A lysine near the amino terminus of our target, an acyl-CoA thioesterase from the Bacteroidota/Chlorobiota group, meets the starting nanobody through both its backbone and its charged side chain. It belongs to a strand that, together with nearby helices and the carboxy-terminal tail, forms the site. Every structure and binding outcome here is computed, and none is measured.

The target sequence is: MLKHVSKVRVRYADTDQMKVVYHGRYFEYFEQARGDMLRGLGLPYAEIERQGVLIVVIEAFAKYKKSLTYDDLLEIETTVREAPVAKIRIEYRVFREGDPDPFVEGYTVHSFLNAATGRPTRAPAQLIQLIEEALNVPGQRRA

The starting nanobody is: QVQLQESGGGLVQPGGSLRLSCAASGTGGLGDTMGWYRQAPGKERELVASITRALILIYAESVEGRFTISRDNVKNTLYLQMNSLKPEDTAMYYCRDDDRESWGQGTQVTVSS

The two are predicted to dock like this:
């Protein structure tokens, strides 16, 4: 599978009255992490949008296992298991640096829209190719 | 040119852990895409994990959740943290710089009771 790890320092503004990260903030962390993954693949959000495709969240899920707080250093792992066709599913695990157990787990599902028409379209061919190439690296290598 | 030197292999019981290191020396340090490969006796060399400078990670399904690849671009060292080791993880482990197509000499990992 394809993974990426983003690092995020929890800011004071990310916390709520209970002095922990507000539960809705994790979807912003997910957005940052998938944006970083796309940038790491060489196809950032801005370039996909310049090519006339919008990526829209159609499902979002988070399971909150343990709380995080101000000044924690987060490691946000994204996982893609298969190349997209009409939708892409991205899984997330949020860790505190140095702790092997995830604090939050979740996923998002995205569809692709033609920016000019607003109608559903397939994932950009370049995105499909980049993910397929990454997923197909395992196996034999010729010397 | 780059020279790759693996270390950290050894004999460990099932369920144990090892941390492999691969030090890169020579011009340029670690390449953009670095990987760990393994070869068991009588089998072909297979990718275990790879990492890019942009922190794109690929794991073989057999090691997902148990192994963690990382890189230190200051020390020019590639790491593989191997947890929950199984007898089927027994192999010679090789560091590879994919961009330069360079291999280390390997370090043996043996998992047996």
């Amino acid at each position: 599978m394809l993974k990426h790890v983003s690092k995020v320092r929890v800011r004071y503004a990310d916390t709520d009255q209970m002095k922990v990260v507000y539960h809705g903030r994790y979807f912003e962390y997910f957005e940052q992490a998938r944006g970083d993954m796309l940038r790491g693949l060489g196809l950032p959000y801005a370039e996909i949008e310049r090519q006339g495709v919008l990526i829209v969240v159609i499902e979002a899920f988070a399971k909150y296992k343990k709380s995080l707080t101000y000044d924690d250093l987060l490691e946000i792992e994204t996982t893609v298991r298969e190349a997209p066709v009409a939708k892409i599913r991205i899984e997330y695990r949020v860790f505190r640096e140095g702790d092997p157990d995830p604090f939050v787990e979740g996923y998002t599902v995205h569809s692709f829209l033609n920016a000019a028409t607003g109608r559903p379209t397939r994932a950009p061919a370049q995105l499909i190719q980049l993910i397929e190439e990454a997923l197909n690296v395992p196996g034999q290598r010729r010397a | 040119q780059v020279q790759l030197q693996e270390s950290g292999g050894g004999l460990v019981q099932p369920g144990g852990s090892l941390r492999l290191s691969c030090a890169a020396s020579g011009t340029g340090g670690l390449g953009d895409t670095m990987g760990w490969y393994r070869q068991a006796p009588g089998k072909e060399r297979e990718l275990v994990a790879s990492i890019t400078r942009a922190l794109i990670l690929i794991y073989a399904e057999s090691v997902e959740g148990r192994f963690t690849i990382s890189r230190d671009n200051v020390k020019n060292t590639l790491y593989l943290q191997m947890n929950s080791l199984k007898p089927e993880d027994t192999a010679m482990y090789y560091c590879r710089d994919d961009d330069r197509e360079s291999w280390g000499q390997g370090t043996q990992v043996t998992v047996s009771s």

Numbering runs sequentially along each chain, without an antibody scheme. At the start, binder CDR2 lies along the target's strand, with backbone hydrogen bonds from L57 to K3 and from Y59 to M1. Binder I56 rests against target H4, G40 and L41, and binder I58 against L2, A134 and P138. Framework E64 forms a salt bridge with target K3, and D98 in CDR3 forms one with target R141. Substitutions are always in the binder, and each candidate is compared with the parent sequence, the best design so far.

Were the binder to take on L55G, the predicted result would be an improvement in binding. This CDR2 leucine only grazes target K3, H4 and V5, and glycine does the same, so direct contacts do not explain the gain. Glycine allows backbone angles that other residues resist, which may help the loop settle beside the strand. L55G enters the parent sequence.

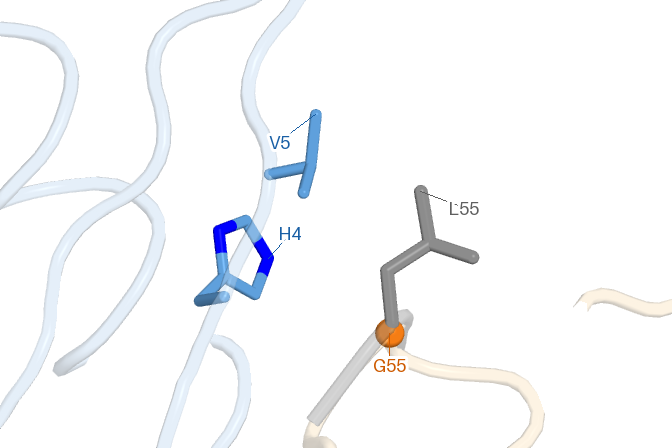
L55G beside target H4 and V5, with the old side chain in gray, the new one in orange and target residues in blue. Each close-up shows one of several predicted models, with close polar atoms joined by dashes; the description keeps to bonds found in a majority of the models.

The I58F variant is expected to bind far more weakly than the parent sequence. In the parent, I58 sits against target L2 and A134, between the strand and a helix. With phenylalanine, the model finds no reliable placement for the binder. The ring keeps the hydrophobic character but may be too bulky for this spot.

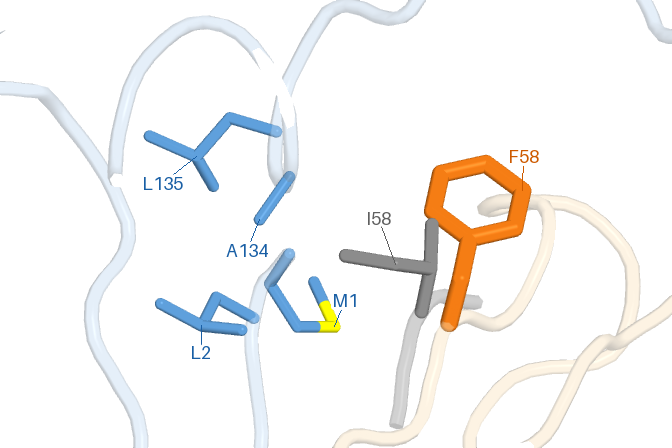
I58F with target M1, L2, A134 and L135.

The model says E101F greatly weakens the interface. This CDR3 glutamate merely brushes A143 at the target's tip, yet the variant has no dependable bound arrangement. So faint a contact cannot account for the loss. Exchanging a charge for a large aromatic group might disturb CDR3 itself.

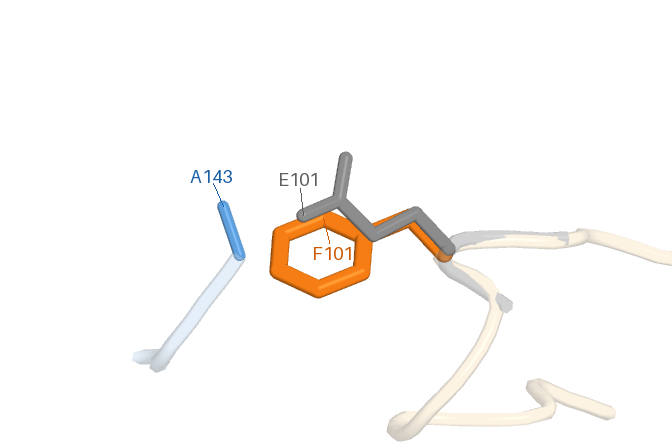
E101F near target A143, with the variant laid onto the earlier design's pose.

The I56V variant probably binds far less strongly, according to the prediction. In the parent, I56 of CDR2 reaches target L2 and H4 on the strand and G40 and L41 on a helix. Valine is just one carbon smaller, but the complex becomes uncertain. The likely lesson is that spanning these surfaces takes the full length of isoleucine.

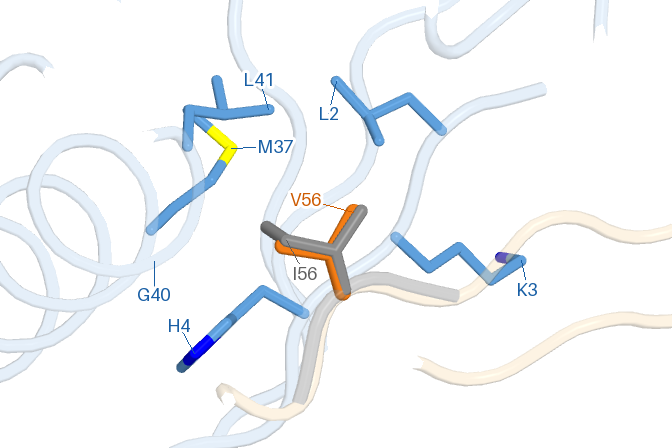
I56V among target L2, K3, H4, M37, G40 and L41.

Next to look at is A54M with I58V and Y59R, a combination predicted to impair binding severely. In the parent, A54 lies against target G40 and hydrogen-bonds through its backbone to H4, I58 touches L2 and A134, and Y59 pairs with M1 while leaning on K3. The candidate cannot be placed with confidence. Methionine might crowd G40, or arginine might repel K3, but the blame cannot be assigned among simultaneous substitutions.

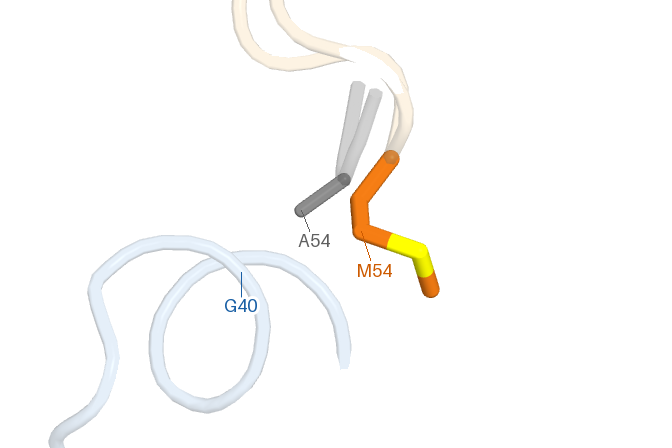
A54M near target G40, with the variant laid onto the earlier design's pose.

With L57S, the computed result is a large loss of binding. L57 pairs its backbone with that of target K3 and lays its side chain against the same residue. Serine could make the same backbone bond in principle, yet no convincing complex emerges. This suggests that the side chain matters too: lysine has a long hydrocarbon stem, and serine is too short to cover it.

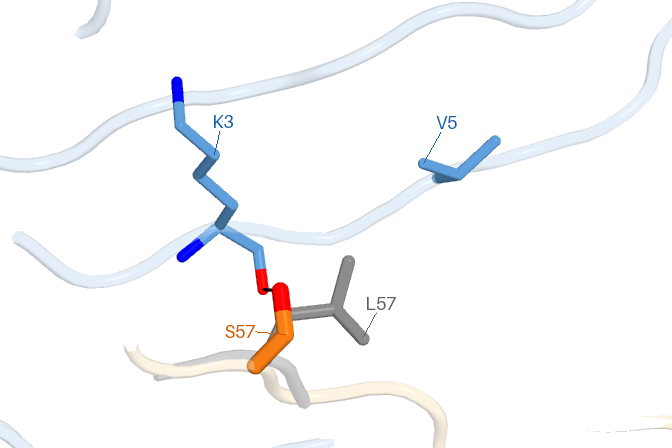
L57S beside target K3 and V5.

A candidate combining I56V, I58F and Y59K is expected to show much weaker binding. These positions normally meet the target's strand and the helical residues G40, L41 and A134, but the model now settles on no clear arrangement. I56V and I58F are each damaging alone, so we learn nothing separate about lysine at 59.

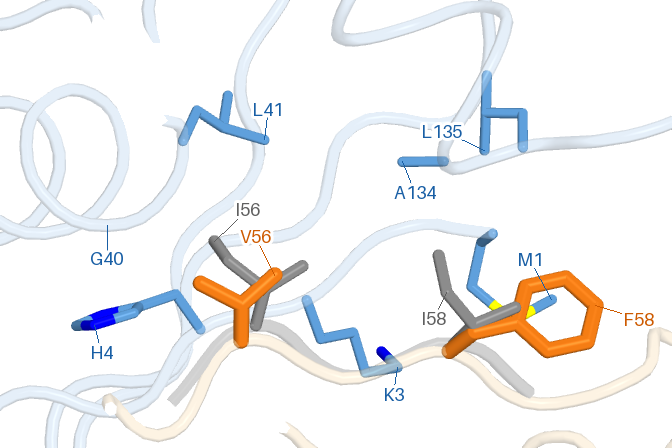
I56V and I58F with target M1, K3, H4, G40, L41, A134 and L135, the variant laid onto the earlier design's pose.

The model has I56N weakening the interface sharply. Asparagine puts a polar amide where isoleucine contacts target L2, H4, G40 and L41, and the binder's position becomes unreliable. An amide must give up water to enter this largely nonpolar patch, probably with little in return. Like valine, it also offers less hydrophobic surface.

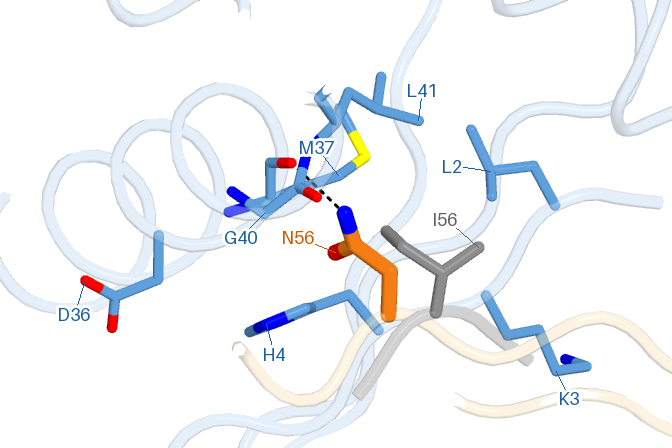
I56N among target L2, K3, H4, D36, M37, G40 and L41.

The I58L variant is predicted to bind less strongly, a clear loss though milder than with phenylalanine. The contacts of I58 with target L2 and A134 give way to an uncertain complex. Leucine and isoleucine are isomers, so size cannot be the whole story. Isoleucine branches at the beta carbon, which suits an extended backbone and may fit this gap better.

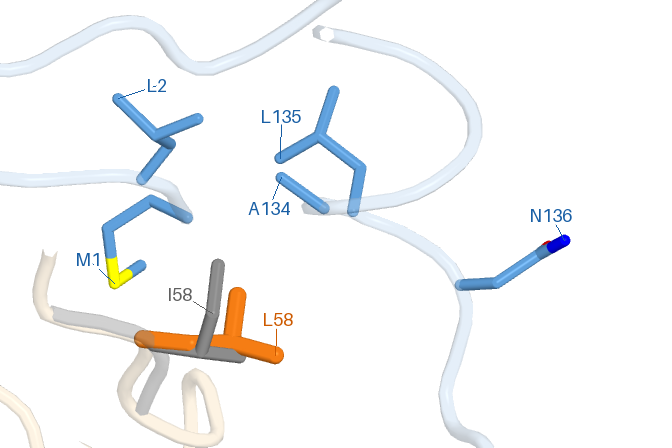
I58L with target M1, L2, A134, L135 and N136.

Now consider G55T with L57H and I58W, which together are computed to impair binding badly. They replace a glycine that hardly meets the target, the leucine on K3 and the isoleucine against L2 and A134. No trustworthy placement results. Tryptophan is a reasonable suspect given the phenylalanine result, but none of these substitutions is isolated.

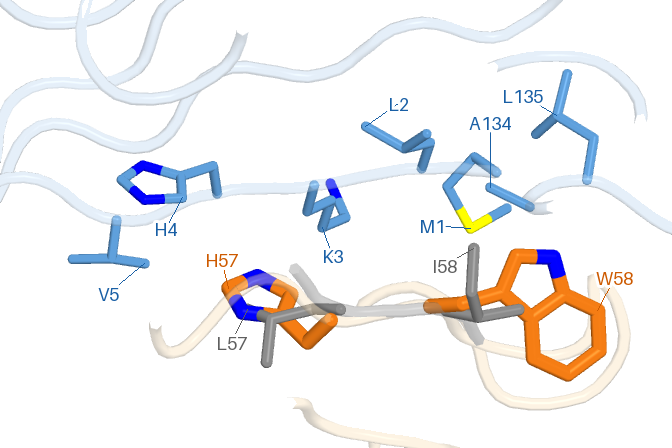
I58W and L57H with target M1, L2, K3, H4, V5, A134 and L135, the variant laid onto the earlier design's pose.

Were the binder to adopt I56E, the model would predict a steep loss of binding. Glutamate brings a charge into the patch formed by target L2, H4, G40 and L41, and the complex is again poorly defined. Burying a carboxylate is costly. Together, valine, asparagine and glutamate suggest that this position needs both reach and hydrophobicity.

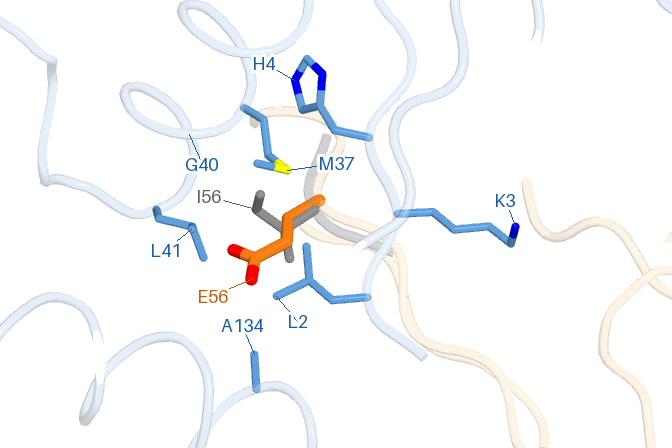
I56E among target L2, K3, H4, M37, G40, L41 and A134.

The Y59M variant is expected to bind about on par with the parent sequence. Methionine preserves the backbone bond to target M1 and the contact with K3, and it adds packing against M1. Elsewhere, framework Y37 loses touch with target R141. An aromatic ring is apparently dispensable at 59, but with no clear gain the parent keeps tyrosine.

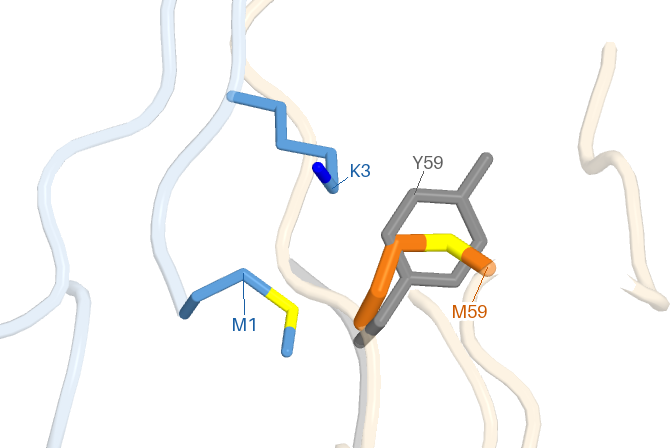
Y59M beside target M1 and K3.

The model says L57Q leaves the strength of the interface about unchanged. Glutamine keeps both the backbone bond and the packing with target K3, plausibly because it has the length that serine lacks. Binder Y59 gains contact with target M1, while binder Y37 leaves R141 and binder E64 loses its packing and salt bridge with K3. That salt bridge therefore seems replaceable. The parent keeps leucine.

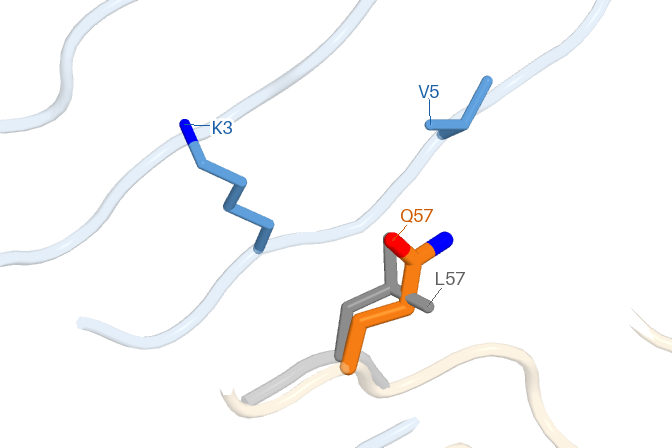
L57Q beside target K3 and V5.

The Y59H variant probably binds much less strongly, by the model's estimate. Tyrosine pairs with the backbone of target M1 and rests on K3, whereas histidine yields no reliable complex. Since methionine is tolerated, the missing hydroxyl is an unlikely cause. The smaller, more polar ring may cover the lysine's stem poorly.

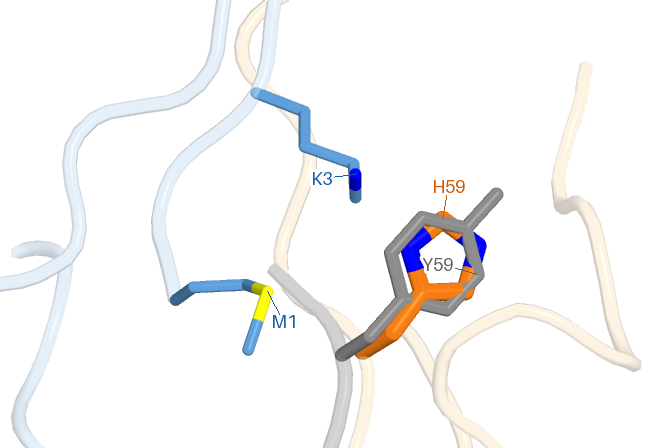
Y59H beside target M1 and K3.

Next to look at is I58V with R96K and D98E, a combination predicted to improve binding. Valine keeps the contact with target A134 and gives up L2. In the parent's CDR3, R96 touches target A143 and D98 grazes R142, but neither replacement holds a steady target contact. Binder Y37 also loses R141.

These lost contacts do not explain the gain, and no single substitution can take the credit. Valine does share the beta branching of isoleucine, consistent with our reading of I58L. Its presence here also shows that the earlier loss with A54M and Y59R does not rule it out. All three substitutions enter the parent sequence.

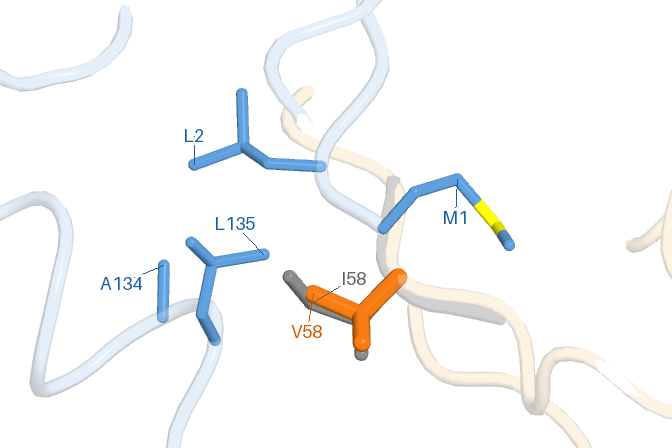
I58V with target M1, L2, A134 and L135.

With L57M, the computed result is an improvement in binding. Methionine retains the backbone bond and packing with target K3 and extends to H4. Binder Y37 gains contact with target G139, and binder Y59 with M1. A long, flexible side chain can plausibly lie along more of the strand, which fits the tolerance of glutamine and the loss with serine. L57M is carried forward.

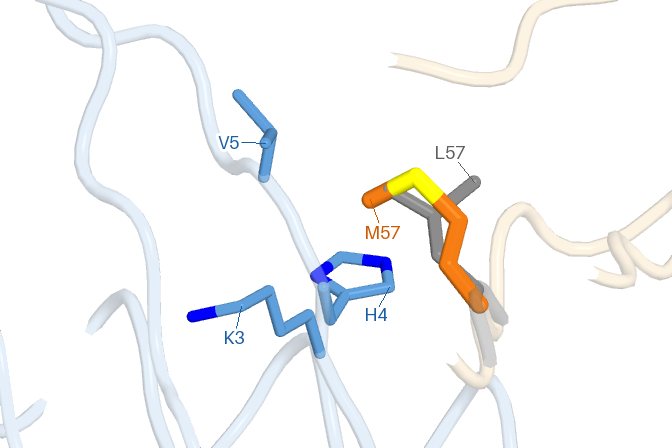
L57M beside target K3, H4 and V5.

The best design overall carries L55G, L57M, I58V, R96K and D98E. It is predicted to bind far better than the start, although confidence in its interface is only moderate.

Its sequence is: QVQLQESGGGLVQPGGSLRLSCAASGTGGLGDTMGWYRQAPGKERELVASITRAGIMVYAESVEGRFTISRDNVKNTLYLQMNSLKPEDTAMYYCKDEDRESWGQGTQVTVSS

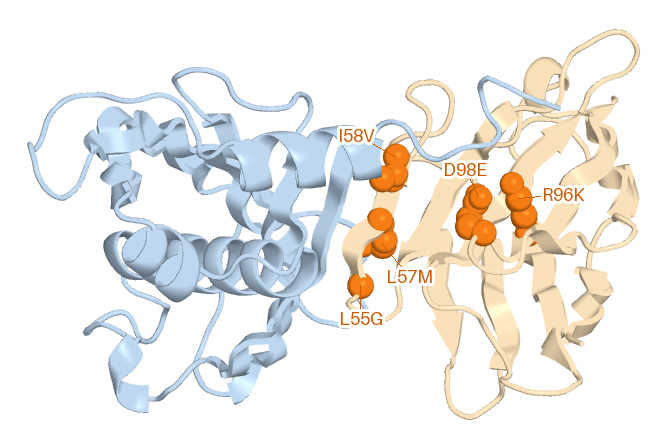
The whole final complex, with the target in pale blue, the binder in pale orange and the side chains that differ from the start as orange spheres.

For this target, the predictions favor a CDR2 that pairs backbone to backbone with target M1 and K3, with well-fitted side chains along it. Binder position 56 wants isoleucine against L2, H4, G40 and L41. Position 57 wants enough length to cover K3, with methionine the best tried. Position 58 suits a compact, beta-branched isoleucine or valine against A134, and position 59 accepts tyrosine or methionine. Glycine is preferred to leucine at 55.

The framework surrounds this core. Binder Y37 and L47 meet the target's tail from V137 to Q140, E61 rests on M1, and E64 forms salt bridges with K3 and R81, though none of these binder positions is varied here. The predictions argue against shortening 56 or making it polar, and against serine at 57, leucine or phenylalanine at 58, histidine at 59 and phenylalanine at 101.